A binder for this site on YbeY, an endoribonuclease from Alphaproteobacteria, faces a chemically mixed surface. Aromatic rings on a helix and the neighbouring strands lie among glutamates, lysines and asparagines. Covering such rings is usually favorable, but it risks stripping water from nearby polar groups without giving them new partners.

The target sequence is: MRSNYKINIFLENKKWLNKKIFNSKKIMEYYFKSLATMAIKECLLKPKFKKFRNVKININLILSDDNFLKKLNTNFLNKKKSTNVLSFPNENFFKKKENFLGEIYLSYELCKKEAKKFKMNEKQRSGHLIIHGILHLFGFNHETKKDEKKMIAVESKILNFLGINYY

The starting design, an 88-residue helical minibinder, is: SRARRLLRRLRRLFWRALTGDLGDEEAERRAREIFSRVPRGELEFFLEFSERKVRRFYASSSSSSEKRRLRRLLAVIEEEKRRAKARR

Co-folded model of the target and the binder:
């Protein structure tokens, strides 16, 4: 079956090509595309997104580094939003049915550090961060405890499908 | 921040240019206007970020007309980068 979802992966730091984690660039891209697709499908199950279920959805996933994400935070975002993943949603996707949902930037170094901290491998941690970034593009947040619970519930459902135990 | 608001304006402009809803010369004029409003201390990074975004859209496009329009916008960005460096 043909997918309405296009996940464009941009390798902007070659440290992501770690053969201990992914045997090849192709395998890494397949993994990230599969995760992003699953997260998009789960978000589209929500009633508020029903009218977007047949819309073409494009996402850019930028495999980046800590130095560049720090520049993004300094120049474009307040310090409250400094995370290991940054999402830039396209506001007009939901308003004007444009087919570009937004961009997600990942930090290699923070992904590696957090994988060690949470005693998981970098493949699992990067997968969770992609799911997290996708949810942000759909407007999920964790500004209140209620919002955080909603976001965690969706993330946990997707992670369970993948067999990833977070904690 | 002012840079974040200007980035949203530029993103909307790029989309209109990309889809052909805005003529090439008008798109270029509006892009230069947005760049002129970016604070001097933030301009170099703003231009770098914008260039990377345009290049990503170019790489992912299969439309020759979209690629042509993106090349024109890229040229504006590259010109502004040269001007910003000359002022250092």
């Amino acid at each position: 079956m043909r997918s309405n979802y296009k996940i464009n992966i941009f390798l902007e730091n070659k440290k992501w090509l770690n053969k201990k984690i992914f045997n090849s660039k192709k395998i890494m891209e397949y993994y990230f595309k599969s995760l992003a697709t699953m997260a998009i499908k789960e978000c589209l199950l929500k009633p508020k997104f029903k009218k977007f279920r047949n819309v073409k959805i494009n996402i850019n996933l930028i495999l980046s580094d800590d130095n560049f994400l720090k520049k993004l935070n300094t120049n474009f975002l307040n310090k409250k939003k400094s995370t290991n993943v940054l999402s830039f949603p396209n506001e007009n996707f939901f308003k004007k049915k444009e087919n570009f949902l937004g961009e997600i930037y990942l930090s290699y170094e923070l992904c590696k550090k957090e994988a060690k901290k949470f005693k998981m491998n970098e493949k699992q941690r990067s997968g969770h961060l992609i799911i997290h970034g996708i949810l942000h593009l759909f407007g999920f947040n964790h500004e209140t405890k209620k919002d955080e619970k909603k976001m965690i519930a969706v993330e946990s459902k997707i992670l369970n499908f993948l067999g990833i135990n977070y904690y | 921040s002012r840079a974040r608001r200007l980035l949203r304006r530029l993103r909307r402009l790029f989309w209109r240019a990309l889809t052909g809803d805005l003529g090439d010369e008008e798109a270029e004029r509006r892009a230069r206007e947005i760049f002129s409003r970016v604070p001097r201390g933030e301009l170099e990074f703003f231009l770098e970020f914008s260039e990377r975004k345009v290049r990503r859209f170019y790489a992912s496009s299969s439309s020759s007309s979209e690629k042509r329009r993106l090349r024109r916008l890229l040229a504006v960005i590259e010109e502004e980068k040269r001007r910003a460096k000359a002022r250092r």

All structures and binding effects here come from computed models of the complex, not from measurements.

At the start, binder helix 3 runs from the target helix around F76 to the strands carrying target F10, I62 and E103. Binder helix 1 also touches F76 and reaches target E91, E98 and F100. Each round mutates the working design, meaning the best one so far.

## Round 1: F57L and A59V

F57L and A59V, both in helix 3, are predicted to impair binding. Originally, binder F57 rests against target F100, while binder A59 only grazes target F10. The mutant cannot be placed reliably on the target, so there are no new contacts to explain the result or to separate the two mutations. The starting design remains the working design.

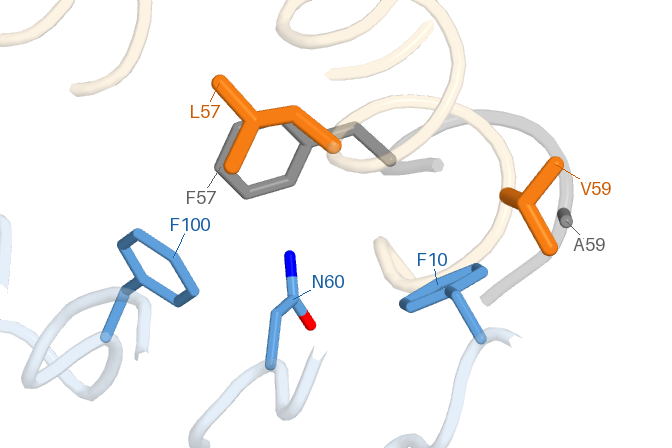
F57L and A59V near target F10, N60 and F100, with old side chains in gray, new ones in orange and target residues in blue. The close-ups each come from a single predicted structure, whose polar contacts are dashed; the text counts only contacts that most of the models share.

## Round 2: A3L and R11Q

The helix 1 pair A3L and R11Q is favored by the calculation. Leucine keeps the alanine's contact with target F76 and extends to target N75. Glutamine gives up the arginine's salt bridge to target E91 and lies against target F100. Binder R4, L7 and R12 also pick up target L77, F88 and N92, respectively. Broader packing along the helix plausibly outweighs the lost charge pair, and both mutations are carried forward.

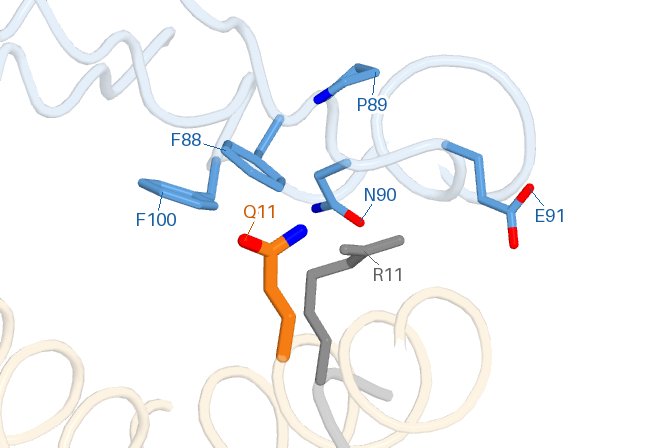
R11Q among target F88, P89, N90, E91 and F100.

## Round 3: Q11Y and R56Y

With Q11Y and R56Y, predicted binding is sharply reduced. Binder Y11 trades the contact with target F100 for a hydrogen bond to target N90. In helix 3, binder Y56 still covers target F10 and I62 and hydrogen-bonds to E12, but the arginine's salt bridges to target E12 and E103 are gone, as is its hydrogen bond to Y105. Removing a positive charge between glutamates is a likely cost, though either mutation could contribute. Neither is kept.

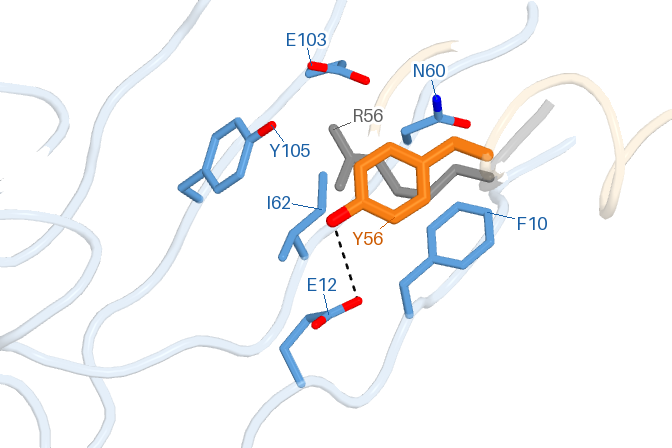
R56Y with target F10, E12, N60, I62, E103 and Y105.

## Round 4: F46Y and R52Y

The calculation strongly disfavors F46Y with R52Y, both in helix 3. In the working design, binder F46 leans on target F76, while binder R52 pairs with target E12 and lies against target F68. The mutations add a hydroxyl at a nonpolar contact and replace a flexible cation with a rigid ring. No trustworthy arrangement of the complex emerges, so the cause stays open, and the pair is dropped.

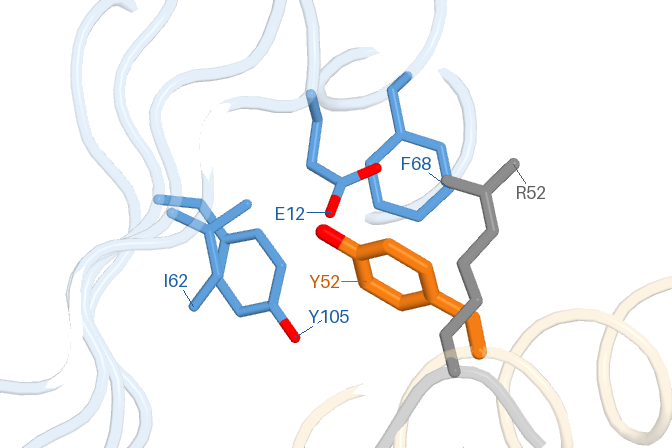
R52Y beside target E12, I62, F68 and Y105.

## Round 5: F45Y and A59M

F45Y and A59M in helix 3 are predicted to weaken binding. Binder F45 nestles among target F68, K71, L72, N75 and F76, whereas tyrosine retains only K71 and N75. The lost partners are all hydrophobic, which suggests that the hydroxyl suits this patch poorly. Binder M59 makes fuller contact with target F10 than alanine does, but its own effect cannot be separated. The working design stays as it is.

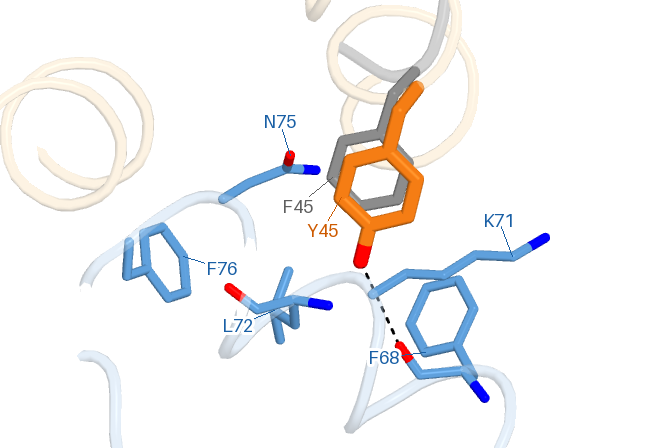
F45Y with target F68, K71, L72, N75 and F76.

## Round 6: W15N and F57L

W15N and F57L leave predicted binding essentially unchanged. In helix 1, binder W15 spreads across target loop residues E98, N99 and F100, while asparagine instead hydrogen-bonds to target N90. Binder L57 still reaches F100, but binder Q11 and R12 lose target F100 and N92, respectively. The new hydrogen bond may compensate in part, although the contacts do not really explain why so much packing can go. Neither mutation is adopted.

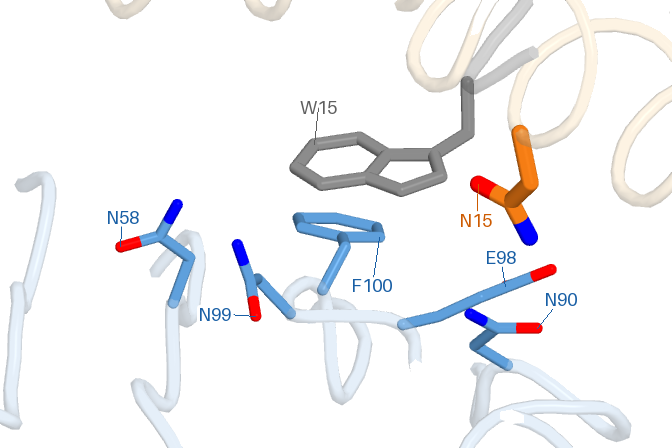
W15N near target N58, N90, E98, N99 and F100.

## Round 7: R4L and E42K

R4L and E42K together are predicted to improve binding. In helix 1, binder position 4 switches from target L77 to target F88, whose ring is a natural partner for leucine. In helix 3, binder K42 donates a hydrogen bond to target N75, which the glutamate only brushed. Binder W15 also gains target N58, while binder F45 loses target F68. Either mutation could be responsible, and both join the working design.

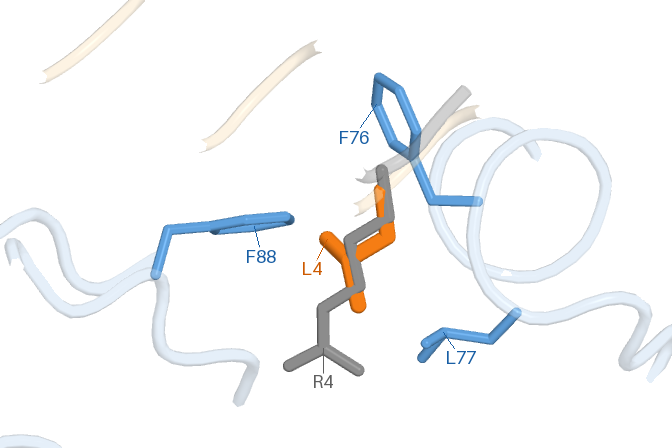
R4L alongside target F76, L77 and F88.

## Round 8: L7G and R12A

L7G and R12A, both in helix 1, are predicted to strengthen binding greatly. Locally, both remove contacts. Binder L7 touched target F76 and F88, and glycine scarcely reaches F88. Binder R12 had a salt bridge to target E91 and lay against N92, and alanine only skims that loop.

The gains appear nearby: binder L4 now reaches target F76, and binder R8 and Q11 settle onto target F88, although binder F49 loses target F68 and Y105. Smaller side chains may let helix 1 seat better, even though glycine usually costs helix stability. Both mutations are kept, with no way to divide the credit.

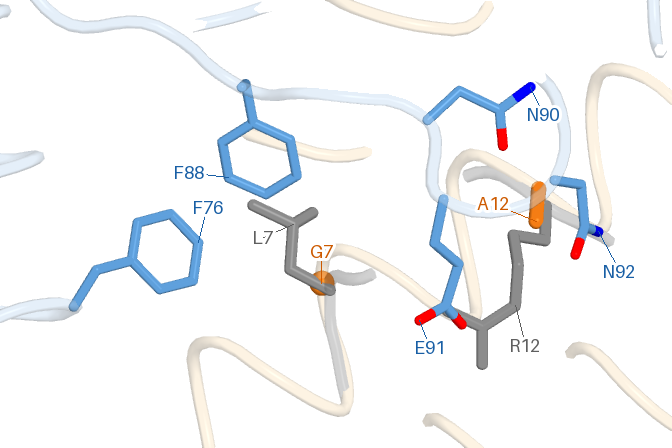
L7G and R12A with target F76, F88, N90, E91 and N92.

## Round 9: R56T and F57L

Predicted binding falls steeply with R56T and F57L. Binder T56 touches target F10 and hydrogen-bonds to target E12, but it makes no salt bridges and loses target I62, E103 and Y105. Binder position 57 moves from target F100 to F10. In helix 1, Q11 loses its hydrogen bond to the target P89 backbone and W15 loses target E98. Threonine probably lacks the reach and charge to stand in for arginine, and the pair is discarded.

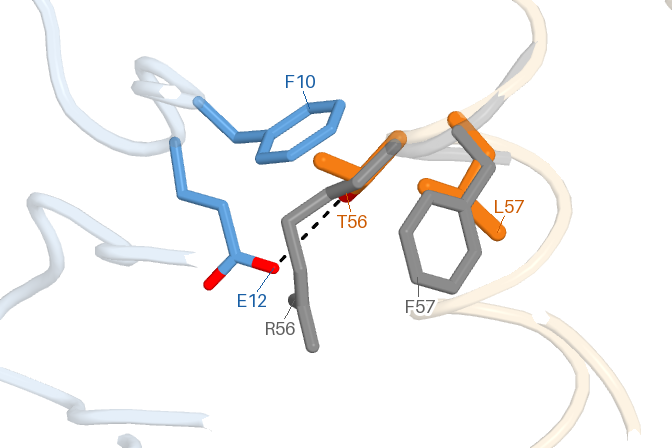
R56T and F57L near target F10 and E12, with the old binder laid onto the new pose.

## Round 10: R16E and S65A

R16E with S65A makes no appreciable difference to predicted binding. In helix 1, binder R16 sits close to the like charge of target K96. Glutamate turns that into a salt bridge but ends up near target E98, so one repulsion may simply replace another. Binder position 65, in helix 4, has no lasting target contact in either form. The working design is retained.

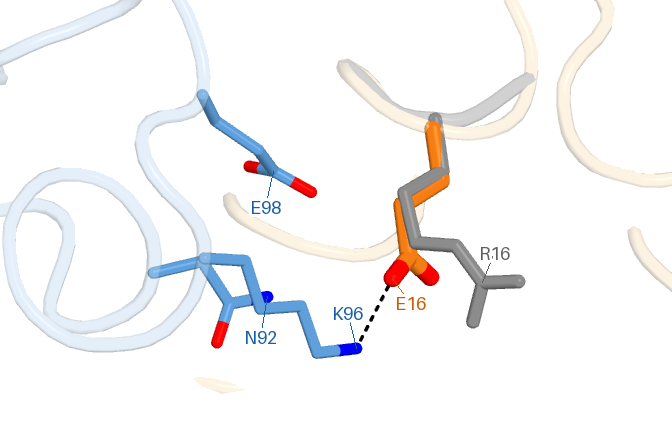
R16E near target N92, K96 and E98.

## Round 11: R16E and E25D

When R16E is paired with E25D, predicted binding is again about the same. Binder E16 shows the same attraction to target K96 and proximity to target E98, and binder position 25 in helix 2 stays out of the interface. The repeat suggests that reversing this charge offers little, and neither mutation is kept.

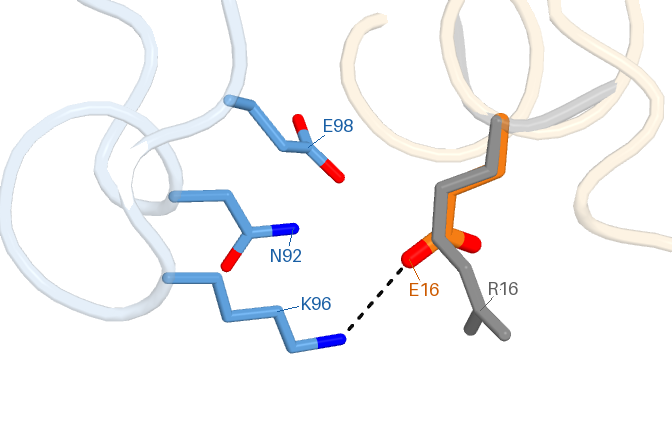
Binder position 16 before and after R16E, with target N92, K96 and E98.

## Round 12: A17G and K53L

The calculation is indifferent to A17G with K53L. Binder position 17 in helix 1 does not engage the target before or after. In helix 3, leucine gives up the lysine's salt bridge to target E103. Meanwhile, binder R8 takes over from Q11 in bonding to the target P89 backbone, both lose their packing against target F88, and binder R16 gains target E98. The salt bridge looks dispensable, perhaps because binder R56 also pairs with E103. Nothing is carried forward.

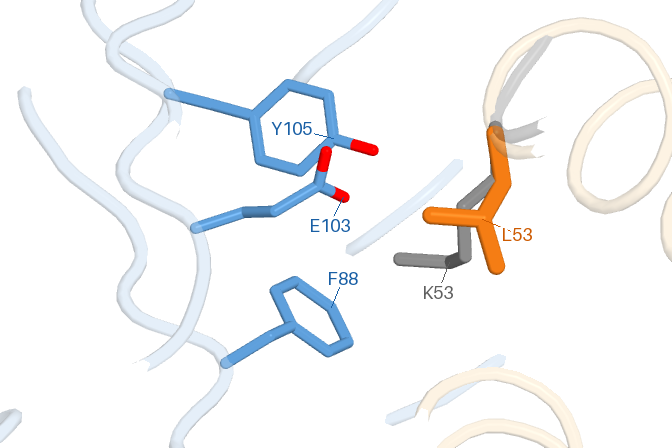
K53L beside target F88, E103 and Y105.

## Round 13: L10M and R52G

Predicted binding holds roughly level with L10M and R52G. Binder position 10 in helix 1 has no consistent target partner either way. Glycine at 52 removes the salt bridge to target E12 and the contact with target F68. Binder E48 also loses its salt bridge to target K71, and binder R56 its packing with target Y105, while binder K53 gains target F88. The pair is not adopted, but it suggests that the penalty in round 4 comes from introducing one or both tyrosines more than from losing R52.

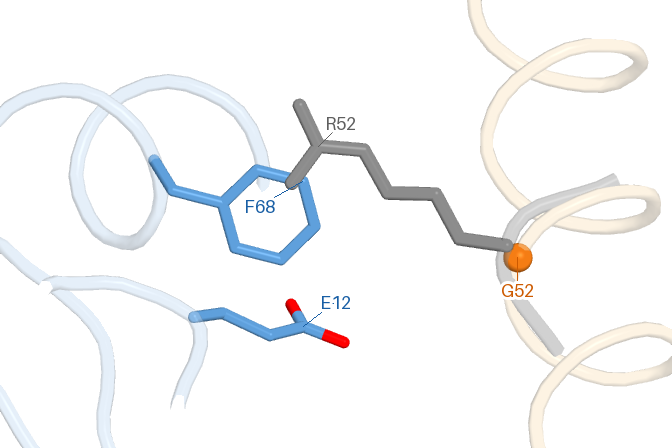
R52G with target E12 and F68.

## Round 14: L3Q and R56I

L3Q and R56I are predicted to impair binding severely. Binder Q3 keeps target F76 but loses target N75, and binder K42 loses its hydrogen bond to that same asparagine. Binder I56 lies against target F10, N60 and I62 but offers nothing to target E12, E103 or Y105. Nonpolar contact alone appears insufficient at 56, although L3Q may share the blame. Both are set aside.

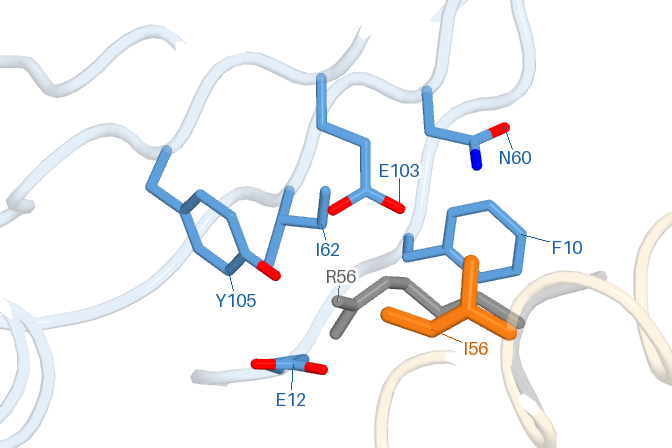
R56I among target F10, E12, N60, I62, E103 and Y105.

## Round 15: L3R and F45S

The combination of L3R and F45S is heavily disfavored by the calculation. Binder R3 preserves the contacts with target N75 and F76 and adds hydrogen bonds to the N75 backbone and to target N78. Binder S45 hydrogen-bonds to N75 but no longer covers target K71, L72 or F76. The links from binder K42 and E48 to target N75 and K71 also disappear. Loss of the ring is the likelier cause, in line with round 5, and neither mutation is kept.

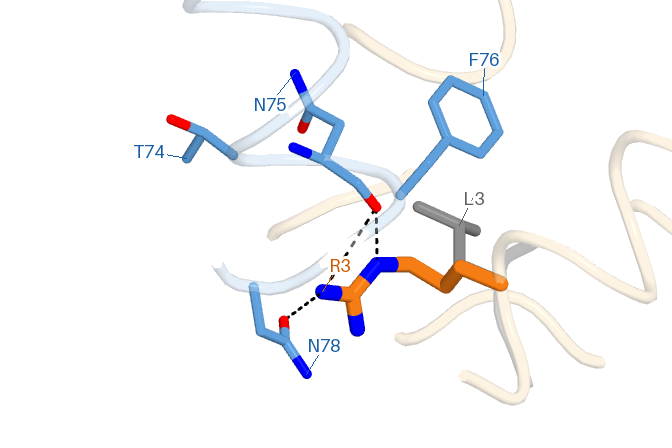
L3R near target T74, N75, F76 and N78.

## Round 16: E48L and F57L

With E48L and F57L in helix 3, predicted binding is reduced. Binder L48 exchanges the salt bridge to target K71 for a glancing touch on target F68. Binder L57 leaves target F100 and hardly reaches target N60. Neither leucine seems to replace what it removes, though round 6 shows that F57L can be tolerated in another setting. The working design stands.

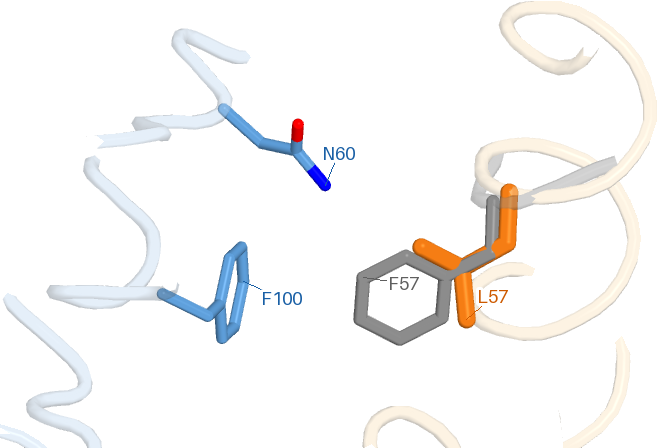
F57L with target N60 and F100.

## Round 17: R16E and K53L

Combining R16E and K53L has little effect on predicted binding. Binder E16 again pairs with target K96 while sitting near target E98, and binder L53 loses the salt bridge to target E103. Binder R8 and Q11 rearrange around target F88 and P89 as in round 12. This fits the earlier neutral results involving each mutation, and neither is adopted.

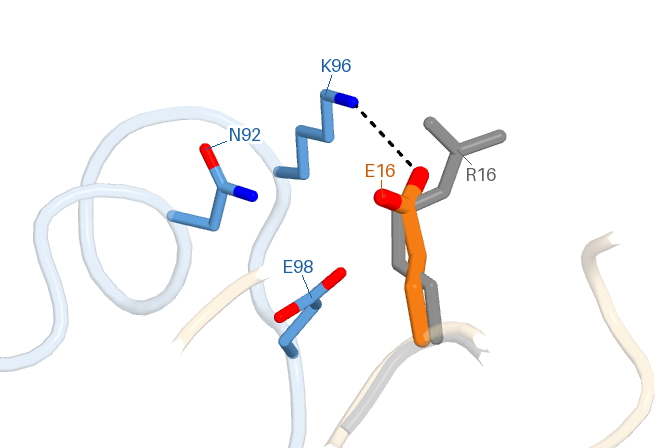
R16E alongside target N92, K96 and E98.

## What the predictions favor

The best design is the one from round 8, carrying A3L, R4L, L7G, R11Q, R12A and E42K. Its interface is modelled with confidence, and its predicted binding is far better than that of the start.

Its sequence is: SRLLRLGRRLQALFWRALTGDLGDEEAERRAREIFSRVPRGKLEFFLEFSERKVRRFYASSSSSSEKRRLRRLLAVIEEEKRRAKARR

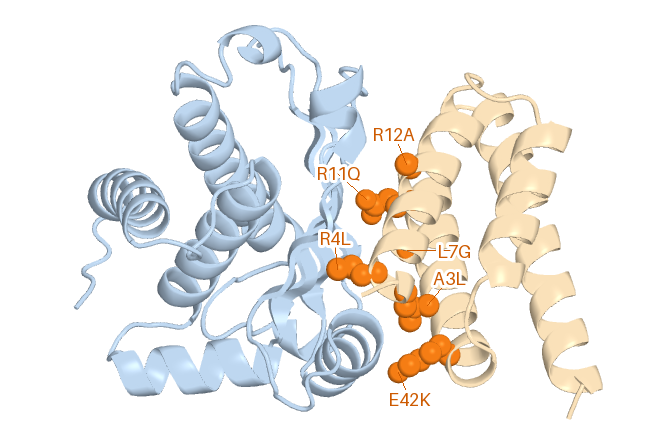
The whole final complex, with the target in pale blue, the binder in pale orange and side chains that differ from the start as orange spheres.

Because mutations come in pairs, the preferences at single positions are inferences. On binder helix 3, the predictions favor arginine at 56, where its aliphatic stem can cover target F10 and I62 while its charged end meets target E12, E103 and Y105. They also favor phenylalanine at 45, which joins binder F46 and F49 over the patch around target L72 and F76. At the edge, binder K42 and E48 supply polar partners for target N75 and K71.

On binder helix 1, they favor leucines at 3 and 4 against target F76 and F88, glutamine at 11 to hydrogen-bond with the target backbone at F88 and P89, and small residues at 7 and 12 that seem to make room for this fit.

Binder positions 15, 16, 52 and 53 look more forgiving, accepting asparagine, glutamate, glycine and leucine, respectively. Phenylalanine remains the safer choice at 57. The predictions argue against neutral replacements for R56, polar groups at 45, tyrosines at 46 and 52 together, and renewed bulk at 7 and 12.